# Substitutions in an antibody Fv directed at a Pseudomonas DUF3077 protein

The target was a DUF3077 domain-containing protein from Pseudomonas. The site considered here comprised two helical stretches and the short loop between them.

Target sequence: MNAHVKLNAAIATTTETCAFLMLPGGGHLLETKDACEMKTSLEVASSLAEGVRLFAQRLADDINDGGFVHLDEMKALSFCAEAAAAITTSVSRSIPEPDNAAD

Starting antibody Fv: VH: QVQLVESGGGVVQPGRSLRLSCAASGFTFSSHGMHWVRQAPGKGLEWVAVMSGSGDRTDYVDSVKGRFTISRDNSKNTLYLQMNRLRAEDTAVYYCARYAFIIILGPGSVSYPSTVVWGQGTTVTVSS VL: DIQMTQSPSSLSASVGDRVTITCRASQGIDNFLGWYQQKPGKAPKRLIYAASSLDSGVPSRFSGSGSGTEFTLTISSVQPEDFVTYYCLQLVSRPFTFGGGTKVEIK

Co-folded model of the target and the binder:
Amino acid sequence: MNAHVKLNAAIATTTETCAFLMLPGGGHLLETKDACEMKTSLEVASSLAEGVRLFAQRLADDINDGGFVHLDEMKALSFCAEAAAAITTSVSRSIPEPDNAAD
Amino acid sequence: QVQLVESGGGVVQPGRSLRLSCAASGFTFSSHGMHWVRQAPGKGLEWVAVMSGSGDRTDYVDSVKGRFTISRDNSKNTLYLQMNRLRAEDTAVYYCARYAFIIILGPGSVSYPSTVVWGQGTTVTVSS
Amino acid sequence: DIQMTQSPSSLSASVGDRVTITCRASQGIDNFLGWYQQKPGKAPKRLIYAASSLDSGVPSRFSGSGSGTEFTLTISSVQPEDFVTYYCLQLVSRPFTFGGGTKVEIK
């Protein structure tokens, strides 16, 4: 039996669910949907990560120039970072480990 | 090496004025907003005023608006607080302060190992 | 505004003692609390950030705990250089506030 098991074998192109935003009593408040387009999911995660970077820089600059820290702004920043990580994980879970394709 | 040194405190009667100074060294003074904060005897810290690095933005706690004026001279690395029409409730130790706020981004996380640089404080006592 | 209540205002200890200092916040501040050490005539030195994270170069005898409104600094075995003043400080969305300080004195 040859080793190139049908070149047209389906390649995973959709995401798996990933829970995030841990609750104090355990469990998570949110989860990413399964079966999302991988490319689109990564584009969203990339946009969120860049947004986090930009907002963090502006917020730090403003506070150091005499602004005030607002706890809810910090929580929102953390939420976006966590969401971007969850989306990235949802894509990673859909990708087979290097050695699990064929022996 | 960052230092803030306040001066100008004293004992005064109600209705009088004082001007506090804060001499800054060890950092680029003109690049930082500067704060005045005070602590009345037995009470918590109260923010009083802020001025941006360029001096174009200021804000005050409501209880001092119209009586206190924050100013700075970036050529002398000095922050000022002009306190007019002083009241007994203005009695406090007055500190100048600079934030050093830092945001660190990790995978899926944000942390804020931030600090503040303090002066030693100058005491203002308003009594008859 | 967020008020920080630090206790005790002073305490006496012998070298090797376990020392515990507390701060209470008037409202929730999550883990946005630092512990600082200040020797007379010196700038404050950060010991603990984010309530429980030990700063670089700080001896392991220092530890922090708590979140929300109640926080504790512990020195597991006080050393001669530790007989100085300690402050908690919150750096949340209102003007920063700190506790009144705790002077640790040699017995």

Residues were numbered sequentially along each chain, not by an antibody convention. All structures and binding outcomes were computed predictions, with no measured affinities behind them.

## Heavy-chain G33L

Predicted affinity decreased with heavy-chain G33L. The substitution put a branched hydrocarbon side chain on a flexible CDR-H1 position. Neither this candidate nor the starting design could be placed reliably on the target, so contacts offered no explanation.

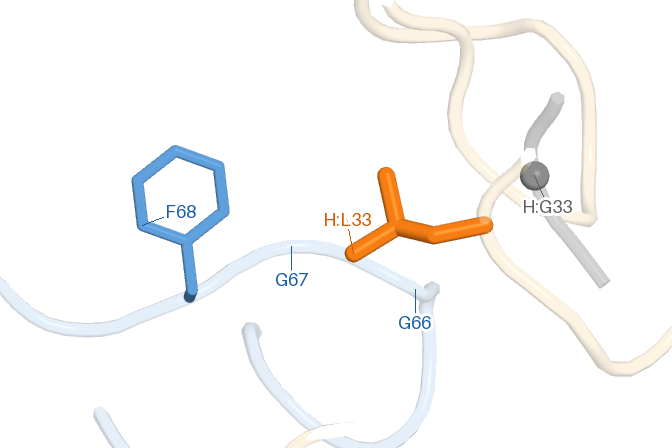
Heavy-chain G33L near target Gly66, Gly67 and Phe68, with the old binder laid onto the new pose (old side chain gray, new orange, target residues blue). These views use one predicted model apiece and draw its polar contacts as dashes; a bond that most other predictions lack is treated as absent in the text.

## Heavy-chain G108L+Y112P

The predicted effect of heavy-chain G108L+Y112P was negative. Both substitutions would restrict the CDR-H3 backbone, and the second also removed an aromatic ring. The binding mode remained uncertain, and their effects could not be separated.

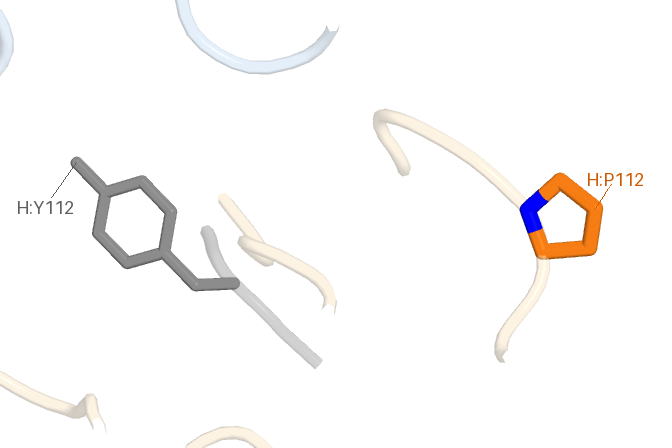
Heavy-chain Y112P, with the old binder laid onto the new pose and no target residue near enough to draw.

## Heavy-chain I103E

Heavy-chain I103E was expected to reduce affinity. It exchanged a hydrophobic CDR-H3 side chain for a carboxylate, which is costly to bury, although no dependable complex was available to support that explanation.

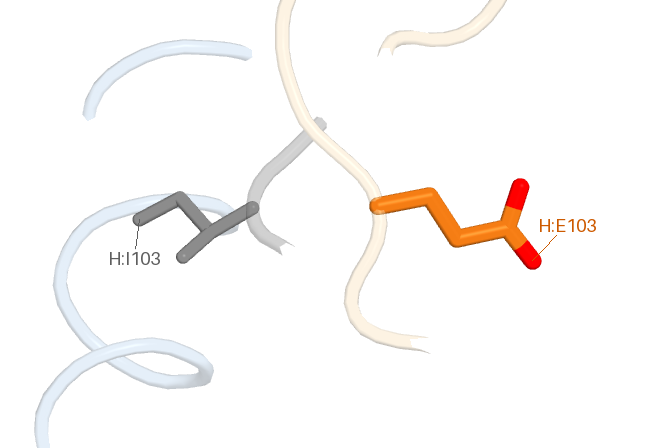
Heavy-chain I103E, with the old binder laid onto the new pose and no target residue within drawing range.

## Heavy-chain G33R

With heavy-chain G33R, predicted affinity decreased. A long cationic side chain thus failed to improve on glycine in CDR-H1, as leucine had. Bulk was a possible common cause, but the interface remained undefined.

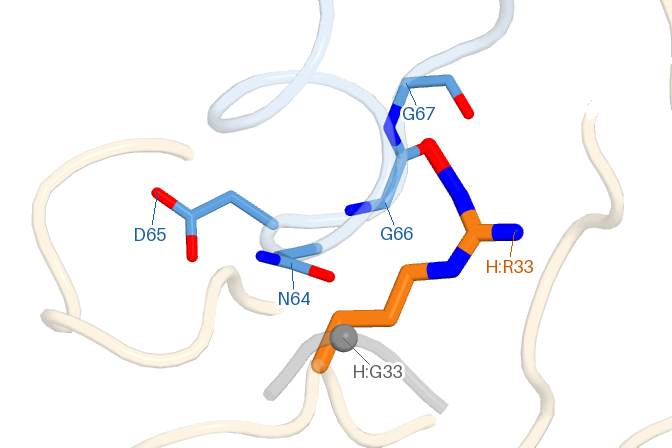
Heavy-chain G33R beside target Asn64, Asp65, Gly66 and Gly67.

## Heavy-chain S111P

Heavy-chain S111P had a negative predicted effect. Proline removed a hydroxyl and a backbone hydrogen-bond donor from CDR-H3, but the models were too uncertain to show whether either mattered.

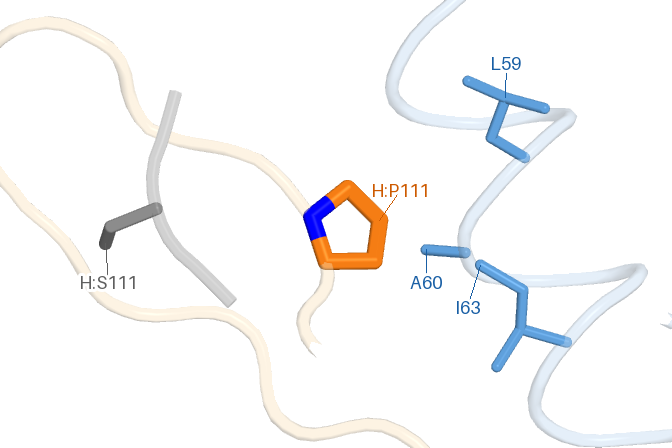
Heavy-chain S111P near target Leu59, Ala60 and Ile63, with the old binder laid onto the new pose.

## Heavy-chain R57S

The heavy-chain R57S candidate was expected to reduce affinity. CDR-H2 lost a long, positively charged side chain able to pair with acidic residues, though no partner could be assigned at this stage.

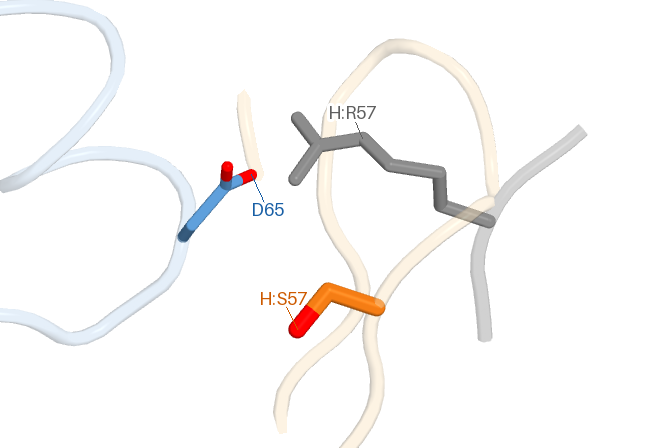
Heavy-chain R57S near target Asp65, with the old binder laid onto the new pose.

## Heavy-chain S52G

Predicted affinity decreased after heavy-chain S52G, which removed a small polar side chain and could have loosened CDR-H2. No trustworthy placement emerged, and the starting design remained the current lead.

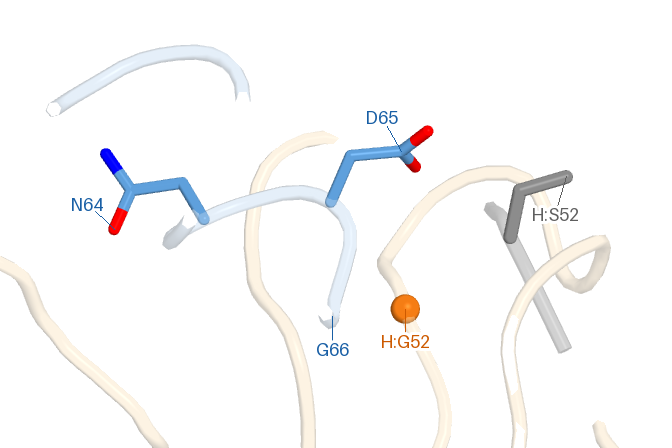
Heavy-chain S52G beside target Asn64, Asp65 and Gly66.

## Heavy-chain A100E

Heavy-chain A100E greatly increased predicted affinity, and this candidate became the current lead. The Fv now adopted a well-defined position on the target. Yet the new CDR-H3 glutamate only grazed target Asn64, so its contacts did not explain the size of the gain. An indirect effect on loop conformation was one possibility.

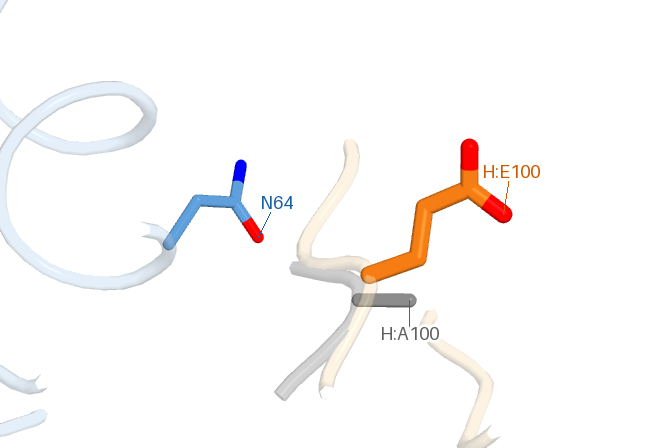
Heavy-chain A100E beside target Asn64.

## Light-chain F32L

The predicted effect of light-chain F32L was positive, and the substitution was carried forward. In CDR-L1, phenylalanine had rested against target Val69, Leu71 and Met74, whereas leucine kept only Met74. Reduced contact did not itself explain the gain, but a smaller side chain that was still hydrophobic may have fitted more easily beside this nonpolar patch.

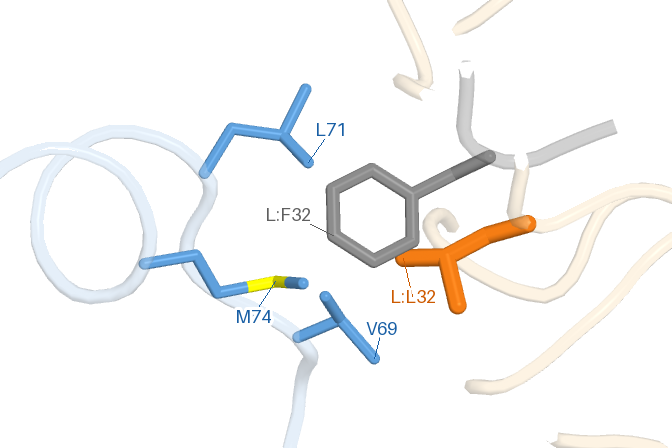
Light-chain F32L with target Val69, Leu71 and Met74.

## Heavy-chain I103T

Predicted affinity decreased sharply with heavy-chain I103T. In the current lead, this CDR-H3 isoleucine lay against target Ala56, Leu59, Ala60 and Leu77, spanning both helices. With the smaller, more polar threonine, the complex was no longer reliably defined. Together with the earlier glutamate result, this suggested a need for a substantial nonpolar side chain.

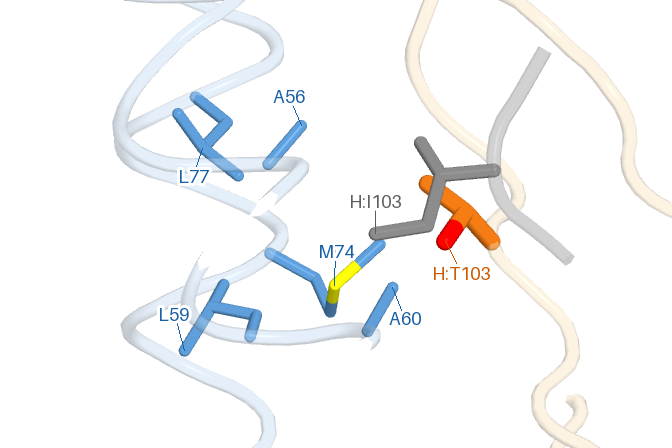
Heavy-chain I103T among target Ala56, Leu59, Ala60, Met74 and Leu77.

## Heavy-chain G108L+S109L

Heavy-chain G108L+S109L was expected to reduce affinity severely. Within CDR-H3, Gly108 had skimmed target Ala81, Glu82 and Ala85, and Ser109 had lightly touched Ala81. The candidate lost its defined binding mode. Two leucines may have crowded the helix or distorted the loop, consistent with the earlier pair containing G108L, but neither substitution was tested alone.

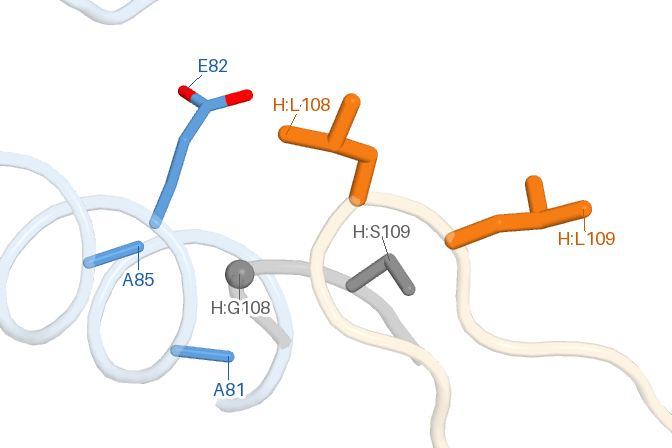
Heavy-chain G108L+S109L laid onto the earlier design's pose, near target Ala81, Glu82 and Ala85.

## Heavy-chain P113F + light-chain R94H

Combining heavy-chain P113F with light-chain R94H increased predicted affinity, and both entered the current lead. Heavy-chain position 113, in CDR-H3, made no persistent target contact as either residue. In CDR-L3, Arg94 had only brushed target Phe68, whereas histidine packed against it and hydrogen-bonded to the backbone of target Gly66.

Elsewhere, light-chain Ser93 gained packing against target Phe68 and a hydrogen bond to the Val69 backbone, while heavy-chain Ser52 settled against target Asp65. A compact polar ring plausibly suited a loop offering both aromatic surface and exposed backbone. However, heavy-chain Phe113 could have acted indirectly, so neither substitution could take sole credit.

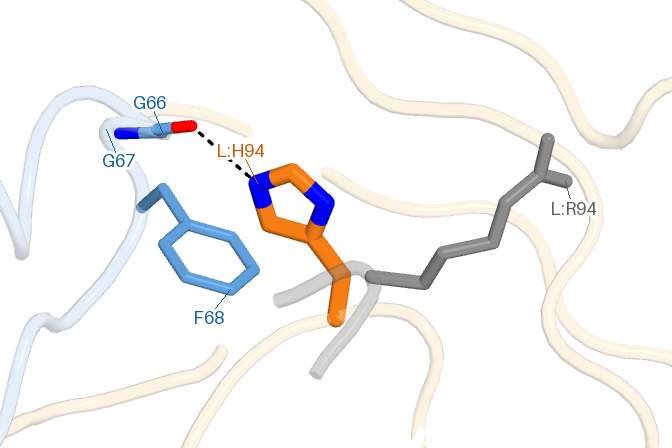
Light-chain R94H with target Gly66, Gly67 and Phe68.

## Heavy-chain S31A

Heavy-chain S31A left predicted affinity essentially unchanged and was not retained. Serine and alanine at this CDR-H1 position both made only glancing contact with target Asn64 and Asp65, suggesting that the hydroxyl contributed little.

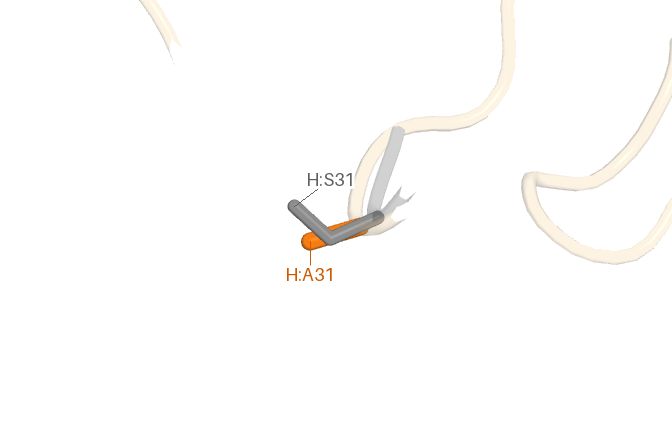
Heavy-chain S31A, with no target residue close enough to be drawn.

## Heavy-chain G33E+E100Y

For heavy-chain G33E+E100Y, the predicted effect was negative. Glu33 preserved glycine's main-chain hydrogen bond with the backbone of target Asn64 and added packing against Gly66. Tyr100, like the glutamate it replaced, scarcely reached Asn64. Heavy-chain His32 and Ile103 gained packing against target Asn64 and Leu77, respectively, and heavy-chain Ser54 gained a backbone hydrogen bond to target Asp65.

Against these additions, heavy-chain Arg57 lost its salt bridges with target Asp62 and Asp65, and heavy-chain Ser52 no longer packed against Asp65. These losses may have outweighed the gains, in keeping with the R57S result. Either added bulk at position 33 or removal of Glu100 could have been responsible, and neither substitution was kept.

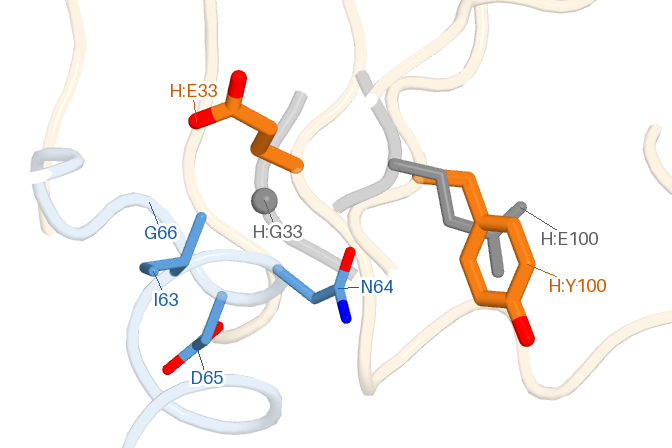
Heavy-chain G33E+E100Y with target Ile63, Asn64, Asp65 and Gly66.

## Heavy-chain F101S+V110F

A large decrease in predicted affinity followed heavy-chain F101S+V110F. In CDR-H3, Phe101 had covered target Ile63, Val69 and Met74 and made a backbone hydrogen bond to Asn64, while Val110 had lain against target Leu77 and Ser78. The candidate could not be positioned with confidence. Serine may have left a hydrophobic patch uncovered, or phenylalanine may have overfilled the space occupied by valine, and the pair did not distinguish these causes.

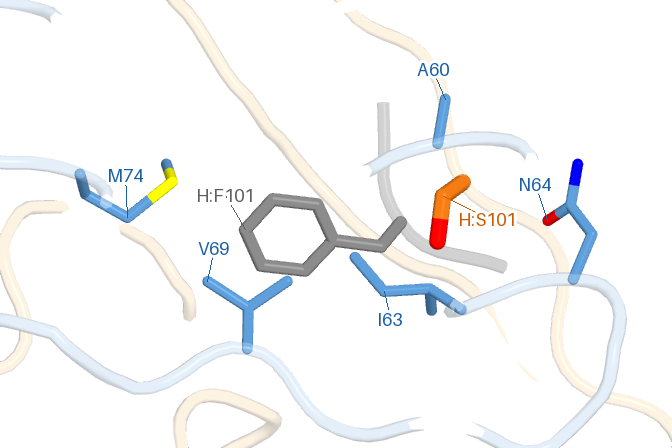
Heavy-chain F101S with target Ala60, Ile63, Asn64, Val69 and Met74.

## Heavy-chain L105F

Heavy-chain L105F was expected to reduce affinity and was not carried forward. Both residues at this CDR-H3 position packed against target Val52, Arg53 and Ala56, so the larger ring found no new partner. Meanwhile, heavy-chain Tyr99 lost its packing against target Val69, suggesting that accommodating the ring disturbed the fit elsewhere.

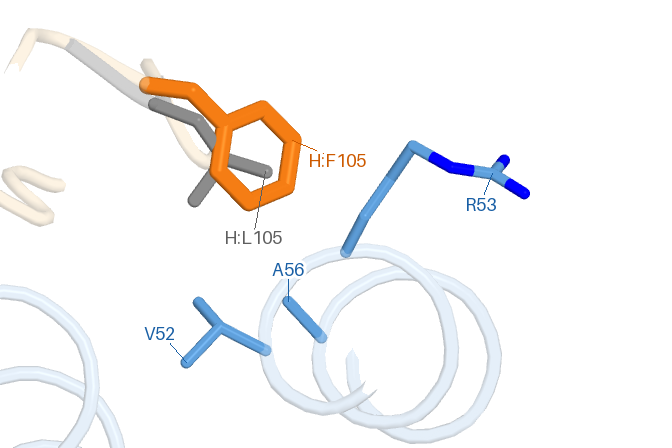
Heavy-chain L105F with target Val52, Arg53 and Ala56.

## The final design and the preferences of the site

The best design combined heavy-chain A100E+P113F with light-chain F32L+R94H. Its predicted affinity was far higher than that of the starting Fv, and its interface was confidently modelled.

Final sequence: VH: QVQLVESGGGVVQPGRSLRLSCAASGFTFSSHGMHWVRQAPGKGLEWVAVMSGSGDRTDYVDSVKGRFTISRDNSKNTLYLQMNRLRAEDTAVYYCARYEFIIILGPGSVSYFSTVVWGQGTTVTVSS VL: DIQMTQSPSSLSASVGDRVTITCRASQGIDNLLGWYQQKPGKAPKRLIYAASSLDSGVPSRFSGSGSGTEFTLTISSVQPEDFVTYYCLQLVSHPFTFGGGTKVEIK

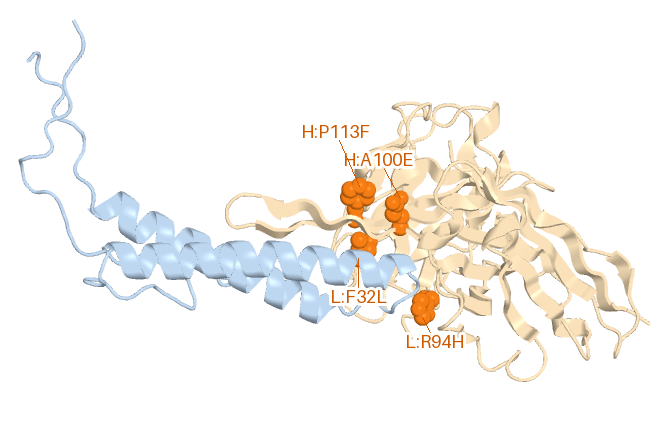
The final complex, with the target pale blue, the binder pale orange and side chains differing from the start as orange spheres.

The predictions favored a hydrophobic CDR-H3 spread across the two helices. Heavy-chain Ile103 contacted target Ala56, Ala60 and Met74 in the final model and gave the clearest evidence for a nonpolar requirement. Heavy-chain Tyr99, Phe101 and Tyr112 supplied aromatic surface to the patch formed by target Ile63, Val69, Leu71 and Met74, while the aliphatic heavy-chain Leu105 and Val110 extended the packing along the helices.

Around the connecting loop, the models favored charge complementarity and backbone hydrogen bonds. Heavy-chain Arg57 paired with target Asp62 and Asp65, and the small heavy-chain Gly33, Ser52 and Gly53 lay against target Asn64 or Asp65. Light-chain Val92, Ser93 and His94 together engaged target Gly66, Phe68, Val69 and Leu71. Glutamate was preferred to alanine at heavy-chain position 100, and leucine to phenylalanine at light-chain position 32, despite their limited contacts.

The predictions disfavored polar replacements for heavy-chain Ile103, removal of the heavy-chain Arg57 or Ser52 side chains, proline at heavy-chain position 111, and added bulk at heavy-chain positions 33 and 105. Enlarging heavy-chain positions 108 to 110 also appeared unfavorable, although that evidence came only from paired substitutions. Overall, they favored preserving the hydrophobic fit and the salt bridges over simply adding contacts.